The target is the cyclic nucleotide-binding domain-containing protein, and the binder is a 78-residue minibinder.

Target sequence: MSYRLLCSSLLIFGFSTYALATETNNTIESQFKAALLCKVDPIDGRDAKVVKQLSEQNITVKNLEEDGLINLEYHFAKPLEIMNTTVSQIKYQGDSGSYFYAIAKGDIDTFAKSMAATPIPADLKEEMSWGDIGQYYQYTAPVTEENPFPSIILIGRDKNVKSDEFYFGCEEFDG

Starting design, the first incumbent: MTLKEAVEKLDFPQLVRVWELINIEAAFSSLEKQRAVSQFKKELKKPNPDIDKLVEILEKYQEASGSNSAYKFAVKLA

Here is the predicted structure of the unmutated complex.
């Protein structure tokens, strides 16, 4: 709701007076950080102009698209610093419901605490088919009549990550 | 009880709950699981969701995951 109205309002006025223009330092990095936290849409690495801009910032886009699905990897030659973690790779995957998530080095529990994220309830973990490796979540938008599908930040790990690594990121609800 | 029988017993909020559970489970996972989660949501968004299609999608999800977790979620809610 708020982002849709805000974007529409900004477009209606048609001015380049957006406060965003005054925060150019690390703007691309701040956009990645915001997208990981469901605050803005993911940076679209399918766009050749975007790929060029990222390359100028030493960020490499690998497009692994298959069968019309979004499947991108963003590789950071200079790792992002996000809270108490470092991030060298972000993945953007999906069809109309997007997963935008980082592979982070750091302590998952410390990060989840910093996010005020909630541990997944034990009764849900018992039913899930992966190991109980410290997964957390945080809802980022309320359920409404128009959109009964909540938006979620997910924090977790599985058997495929290194012992000092975990995943975190946004599942967009505009699927 | 079969997966179809369980899904037939669920109302719309319960079907959204199934979606939520598989969405959490599929996080950071294979593209095949994530596609199934997206397809389930898309079918639920239709004015008249097709139960057989919902079941087919959950079966694809379980095949991709190598588990029966979607069945367990549906049965628990039914």
């Amino acid at each position: 709701m708020s982002y849709r109205l805000l974007c529409s309002s900004l477009l209606i006025f048609g001015f380049s007076t957006y406060a965003l223009a005054t925060e150019t330092n690390n703007t691309i990095e701040s956009q990645f950080k915001a997208a990981l936290l469901c605050k803005v849409d993911p940076i679209d690495g399918r766009d050749a102009k975007v790929v060029k801009q990222l390359s100028e910032q030493n960020i490499t886009v690998k497009n692994l698209e298959e069968d019309g699905l979004i499947n991108l990897e963003y590789h950071f030659a200079k790792p992002l610093e996000i809270m108490n973690t470092t991030v060298s790779q972000i993945k953007y995957q999906g069809d109309s419901g997007s997963y935008f998530y980082a592979i982070a080095k750091g302590d998952i529990d410390t990060f989840a605490k910093s996010m005020a994220a909630t541990p997944i309830p034990a009764d849900l973990k018992e039913e899930m088919s992966w190991g109980d490796i410290g997964q957390y979540y945080q809802y980022t938008a309320p359920v409404t009549e128009e959109n009964p599908f909540p938006s979620i930040i997910l924090i977790g790990r599985d058997k495929n990550v290194k012992s000092d690594e975990f995943y975190f990121g946004c599942e967009e609800f505009d699927g | 009880m079969t997966l179809k029988e369980a899904v037939e017993k669920l109302d719309f909020p319960q079907l959204v709950r199934v979606w939520e559970l598989i969405n959490i489970e599929a996080a950071f996972s294979s593209l095949e699981k994530q596609r199934a989660v997206s397809q389930f949501k898309k079918e639920l968004k239709k004015p008249n969701p097709d139960i057989d299609k919902l079941v087919e999608i959950l079966e694809k999800y379980q095949e991709a995951s190598g588990s029966n977790s979607a069945y367990k979620f549906a049965v628990k809610l039914a």

Nothing here was measured at the bench: the structures and the effects on binding are all computational predictions.

## Mutant 1: K76I

Variant K76I gave predicted affinity at parity with the incumbent, so the starting design stayed in place. Position 76 is in the binder's helix 5, near the target's helical residues D123, L124 and E127. In the incumbent, the positively charged K76 formed salt bridges with D123 and E127 and also lay against E127. Isoleucine has no charge, so both salt bridges went, and I76 only grazed E127. Since losing them carried no visible cost, these salt bridges probably added little to the predicted affinity.

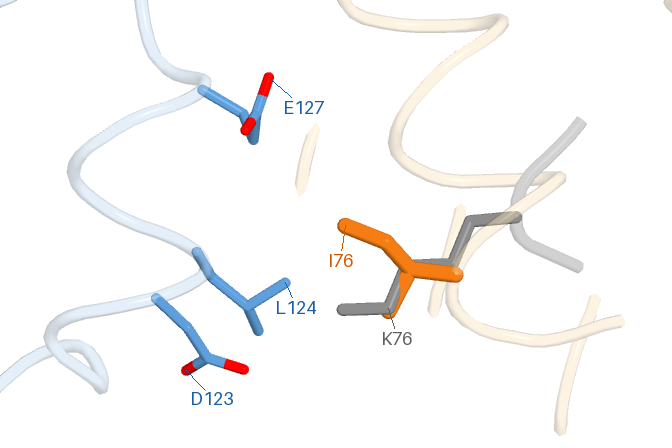
K76I in close-up, with the old side chain in gray, the new one in orange and target residues D123, L124 and E127 in blue. Dashes in these pictures mark polar contacts in a single prediction; the text goes by what most predictions agree on, which may be fewer bonds.

## Mutant 2: I24V

I24V vs. the incumbent was predicted to be equivalent, and it was not carried forward. Residue 24 is in the middle of the binder's helix 2, facing a largely hydrophobic patch of the target. I24 packed against M128, W130 and L154. The replacement removed a single methylene group, and V24 kept all three contacts while adding I120. Around it, the binder's W19 and E20 picked up contact with I152, while E20 lost its hydrogen bond to Y139 and Q34 lost its hydrogen bond to Q93. Both side chains are greasy and branched, which likely explains why the swap made so little difference.

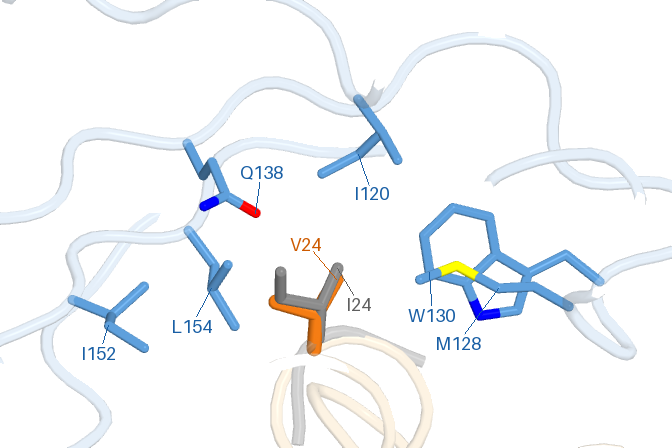
I24V in close-up, with target residues I120, M128, W130, Q138, I152 and L154.

## Mutant 3: F12L

Summed up in a word, F12L was neutral in predicted binding, and the incumbent was kept. F12 is near the start of the binder's helix 2, where its aromatic ring packed on the target's P148. Leucine is hydrophobic too, but smaller and without the ring, and L12 had no steady contact with the target. The binder's V16 took up packing on P148 instead. That neighboring contact may have made up for the missing ring, though the predictions do not prove it.

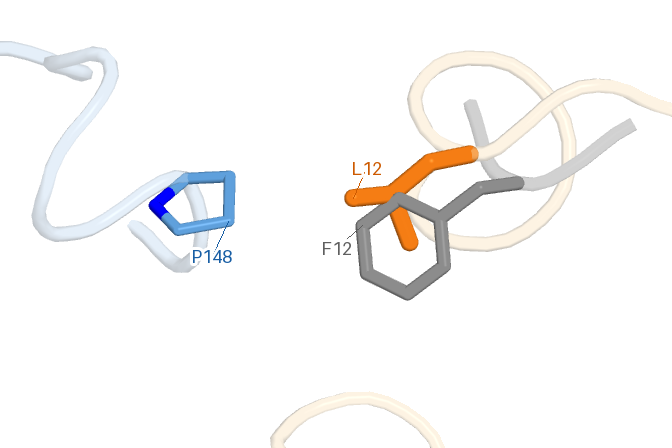
F12L in close-up, with target residue P148.

## Mutant 4: A26Y

Variant A26Y came out with a predicted affinity loss, so the starting design remained the incumbent. A26 is in the binder's helix 2 and had only a marginal contact with the target's Y99. The replacement put a large aromatic side chain with a polar hydroxyl in place of a methyl group, yet Y26 merely skimmed S129 and W130. Elsewhere, the binder's F12 gained packing on F149, while E20 lost both its hydrogen bond to Y139 and its packing there. A plausible reading is that the added bulk had to be accommodated without earning a firm contact in return.

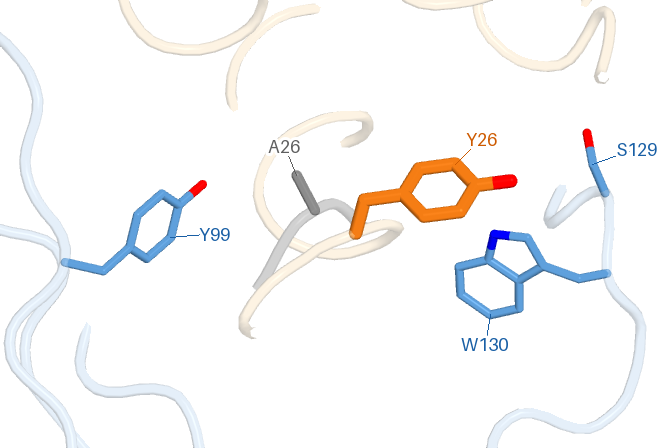
A26Y in close-up, with target residues Y99, S129 and W130.

## Mutant 5: Q34K

Q34K vs. the incumbent was predicted to be stronger, and it became the new incumbent. Position 34 is in the binder's helix 3, beside the target's Q93 and Y99. Q34 made a hydrogen bond to Q93 and packed on Y99, and K34 did exactly the same, now with a longer, positively charged side chain. Other changes were scattered: the binder's S38 gained a hydrogen bond to D95 and I24 gained packing on I152, while N23 lost its packing on E171 and E32 came close to D67, which carries the same negative charge. The contacts at position 34 do not explain the gain, and the new S38 hydrogen bond is at most a possible contributor.

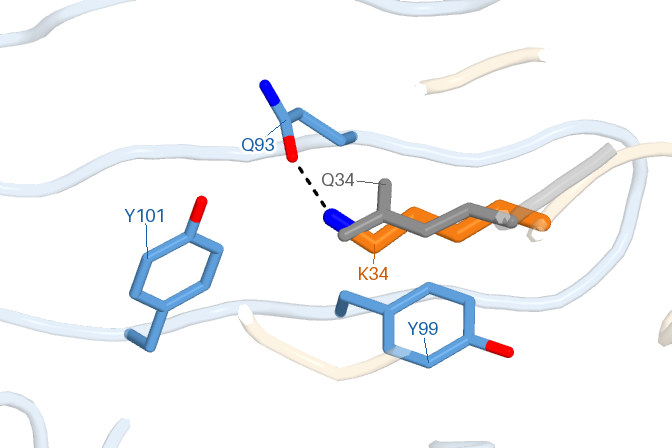
Q34K in close-up, with target residues Q93, Y99 and Y101.

## Mutant 6: K34R

If one word had to cover K34R, it would be worse, and by a large margin in the predictions. K34 therefore stayed. This replacement revisited the same helix 3 position and kept the positive charge, but exchanged lysine's slim amine for arginine's broader, flat head group. On paper R34 did more than K34: it held the hydrogen bond to Q93 and the packing on Y99, then added a hydrogen bond and packing to Y101. Meanwhile the binder's E20 lost its contacts with Y139, and I24 lost I152. The extra local contacts did not translate into predicted affinity. Arginine's larger size may fit poorly here, but the contacts do not settle the matter.

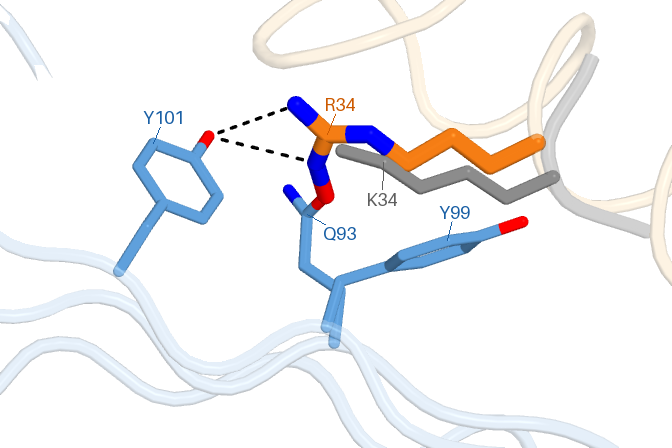
K34R in close-up, with target residues Q93, Y99 and Y101.

## Mutant 7: K45M

Variant K45M gave predicted affinity at parity, and the incumbent with K34 was retained. K45 is in the binder's helix 3, where the carbon chain of the lysine packed on the target's F149. Methionine is similar in length but uncharged, and M45 kept that packing. Away from the site, the binder's R17 gained a salt bridge with D123, while E20 lost packing on Y139 and I24 lost I152. The preserved contact with F149 suggests that the side chain's hydrophobic length matters more here than its charge.

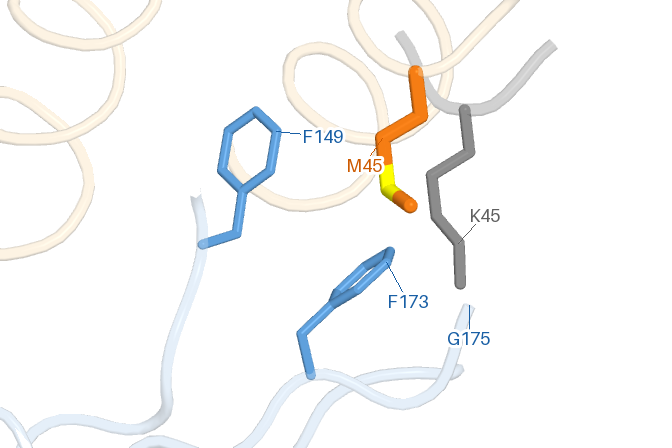
K45M in close-up, with target residues F149, F173 and G175.

## Mutant 8: L44R

L44R vs. the incumbent was predicted to be weaker, and it was dropped. L44 is next door in the binder's helix 3 and packed its hydrophobic side chain on the target's F149. The charged R44 left that ring and instead made a hydrogen bond to the backbone of G175. The loss spread, too: the binder's V16 and W19 no longer packed on F149, and F12 no longer packed on P148. Trading a greasy side chain for a charged one beside an aromatic ring probably weakened this hydrophobic cluster, and one hydrogen bond did not make up for it.

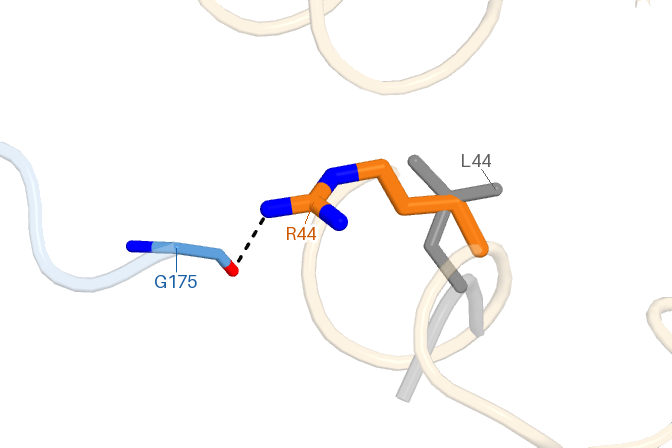
L44R in close-up, with the old binder laid onto the new pose and target residue G175 shown.

## Mutant 9: E25R

In a word, E25R was worse as predicted, and E25 was kept. E25 is in the binder's helix 2, over the target loop that holds M128, S129 and W130. It packed on all three, its side chain made hydrogen bonds to both the side chain and the backbone of S129, and its own backbone made one to W130. The replacement reversed the charge and lengthened the side chain. R25 kept only packing on W130, and every one of those hydrogen bonds disappeared. Losing that polar network is the likeliest reason for the drop.

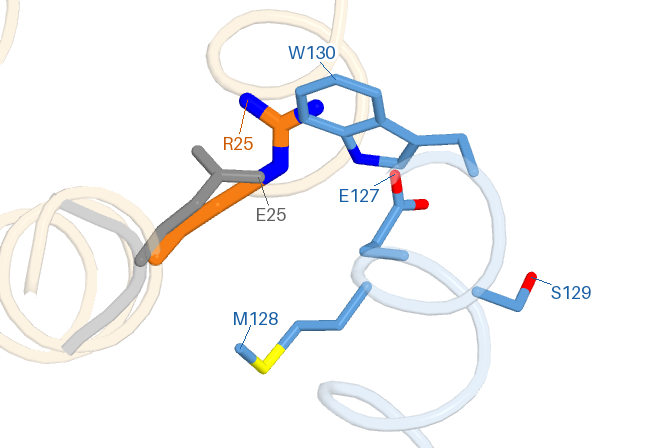
E25R in close-up, with target residues E127, M128, S129 and W130.

## Mutant 10: A27F

Variant A27F brought a predicted affinity gain, and it was carried forward on top of Q34K. Position 27 is at the end of the binder's helix 2, facing target strands. The small A27 touched L154 and E171. F27 kept both and added Y99, G169 and C170. Nearby, the binder's N23 regained packing on E171 and W19 gained I152, while E20 switched its hydrogen bond from Y139 to Q138. The likely reason is size: a large aromatic side chain covered a surface that alanine's methyl group could barely reach.

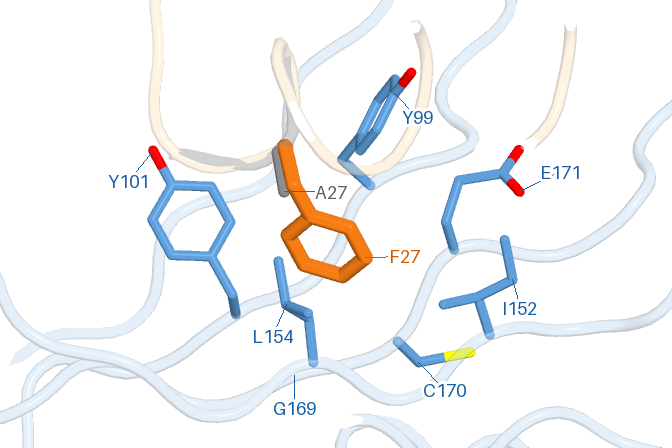
A27F in close-up, with target residues Y99, Y101, I152, L154, G169, C170 and E171.

## Mutant 11: K41M

K41M vs. the incumbent was predicted to be weaker, so K41 stayed. K41 is in the binder's helix 3 and packed on the target's F149 and F173. M41, uncharged and of similar length, packed on the same two rings. Elsewhere, W19 exchanged contact with I152 for F173, E20 moved its hydrogen bond from Q138 back to Y139, and N23 lost its packing on Y99. The direct contacts do not explain the loss. The missing positive charge is the obvious difference, but its role remains uncertain.

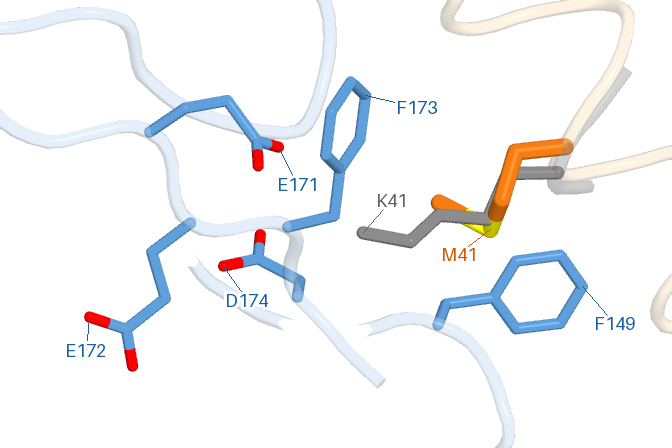
K41M in close-up, with target residues F149, E171, E172, F173 and D174.

## Mutant 12: R35Q

Summed up in a word, R35Q was neutral in the predictions, and the incumbent did not change. R35 is in the binder's helix 3 and packed on the target's L69. Glutamine is shorter and uncharged, yet Q35 held the same contact. At other positions, the binder's R17 gained a salt bridge with D123, while E20 lost its hydrogen bond to Q138. The charge of R35 appears to have contributed little, in keeping with a hydrophobic partner such as L69.

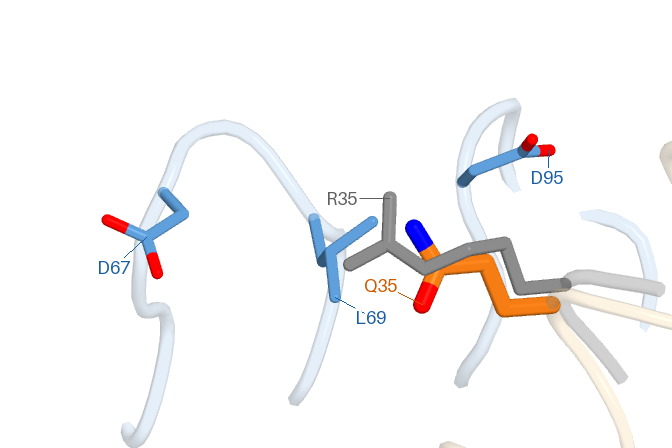
R35Q in close-up, with target residues D67, L69 and D95.

## Mutant 13: R35L

Variant R35L also gave predicted affinity at parity, and R35 remained. The same helix 3 position now received a fully hydrophobic side chain. L35 packed on L69, as R35 had, and additionally touched D95. As in the previous mutant, R17 gained a salt bridge with D123 and E20 lost its hydrogen bond to Q138. Leucine suits L69 chemically, but D95 is a charged neighbor that it cannot pair with, which may be why the extra contact brought no benefit.

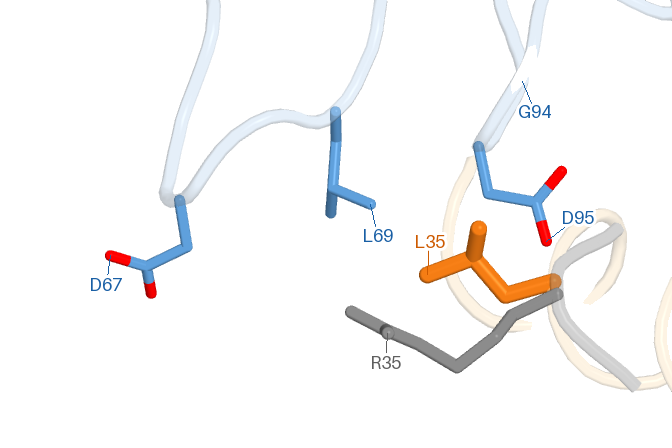
R35L in close-up, with target residues D67, L69, G94 and D95.

## Mutant 14: K42Q

K42Q vs. the incumbent was predicted to be equivalent, and it was not carried forward. K42 is in the binder's helix 3, near a polar target loop, where it formed a salt bridge with D95 and a hydrogen bond to S96. Q42, neutral but still polar, lost the salt bridge, kept the hydrogen bond and packed on S96. Farther away, E20 went back from Q138 to Y139. The salt bridge with D95 therefore seems to have carried little weight in the prediction.

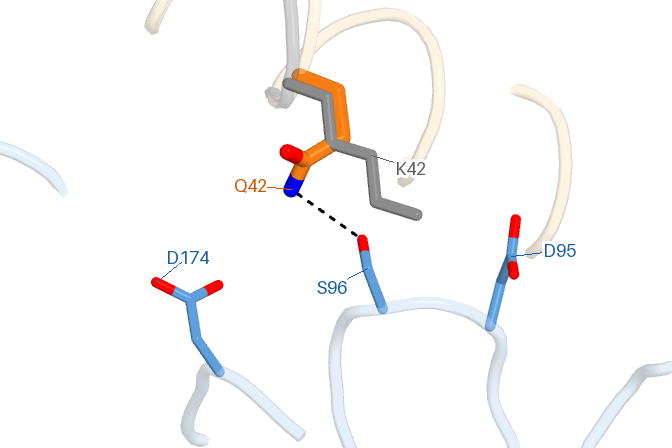
K42Q in close-up, with target residues D95, S96 and D174.

## Mutant 15: F28V

In a word, F28V was worse by prediction, and F28 was retained. F28 is in the loop just after the binder's helix 2, and its ring packed on six target residues: Y101, Y136, L154, I155, Y167 and F168. Valine is hydrophobic but much smaller, and V28 reached only Y101 and Y167. The neighboring F27 also lost its contact with C170. The shrunken hydrophobic contact is the probable cause.

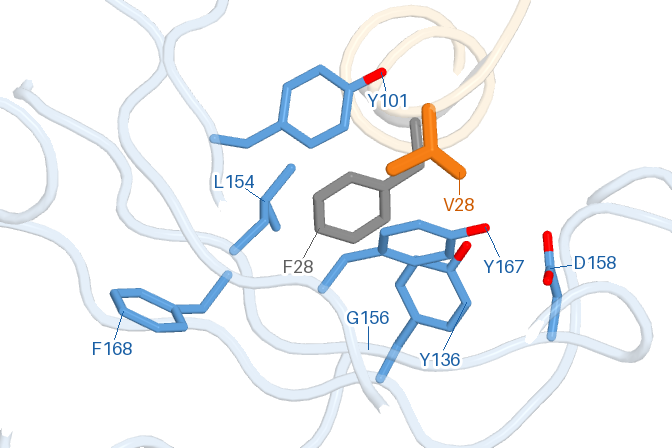
F28V in close-up, with target residues Y101, Y136, L154, G156, D158, Y167 and F168.

## Mutant 16: K42Y

Variant K42Y gave predicted affinity at parity, so the incumbent was left unchanged. This time the helix 3 lysine gave way to a bulky aromatic residue. Y42 lost both the salt bridge with D95 and the hydrogen bond to S96, and settled into no lasting contact with the target. E20 lost its hydrogen bond to Q138 as well. With neither polar contact needed to hold the prediction level, position 42 looks peripheral to the predicted binding.

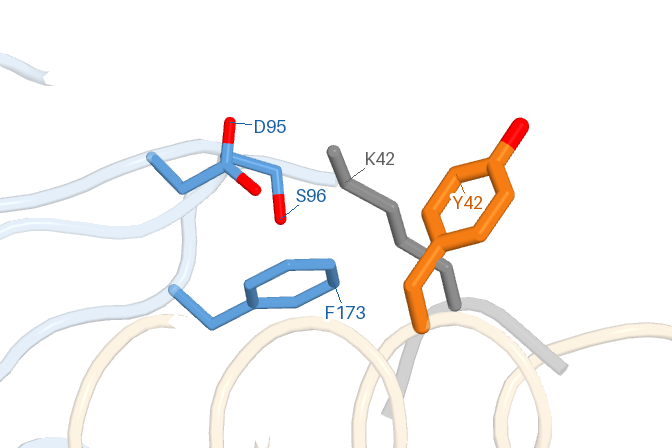
K42Y in close-up, with target residues D95, S96 and F173.

## The final design

The best design overall was the starting sequence with Q34K+A27F. It was predicted to bind far better than the start, with a confidently modelled interface.

Final design: MTLKEAVEKLDFPQLVRVWELINIEAFFSSLEKKRAVSQFKKELKKPNPDIDKLVEILEKYQEASGSNSAYKFAVKLA

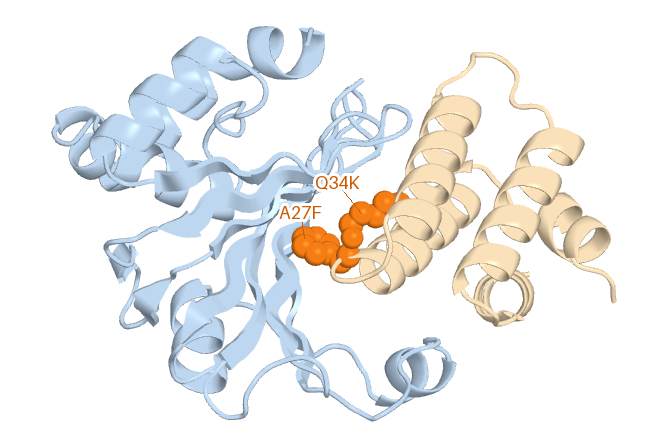
The whole final complex, with the target in pale blue, the binder in pale orange and the side chains that differ from the start as orange spheres.

## What this target wants from a binder

The predictions favor a broad hydrophobic face on the binder's helix 2 and the loop after it. Position 27 favored a large aromatic residue over alanine, against Y99, L154, G169, C170 and E171. Position 28 favored phenylalanine over the smaller valine, in a pocket lined by Y101, Y136, L154, I155, Y167 and F168. Position 44, in helix 3, favored leucine beside F149, where arginine was predicted to be weaker.

Polar needs were more specific. Position 25 favored glutamate, which held S129 through hydrogen bonds that arginine did not keep. Position 34 favored lysine over glutamine, and over arginine by a wide margin. Positive charge alone is therefore not enough there, and the contacts do not say why. Position 41 favored lysine over methionine, again without a clear reason in the contacts.

Other positions were forgiving. Predicted affinity held level when valine replaced I24, leucine replaced F12, methionine replaced K45 or isoleucine replaced K76. It also held for glutamine or leucine at 35, and for glutamine or tyrosine at 42. The salt bridges from K76 and K42 thus look dispensable, at least one at a time.

The predictions advise against bulk that finds no firm contact, as with tyrosine at 26, against charge placed beside F149 at position 44, and against trimming the ring at 28. They also caution against counting contacts: arginine at 34 gained some and was still predicted to be far weaker.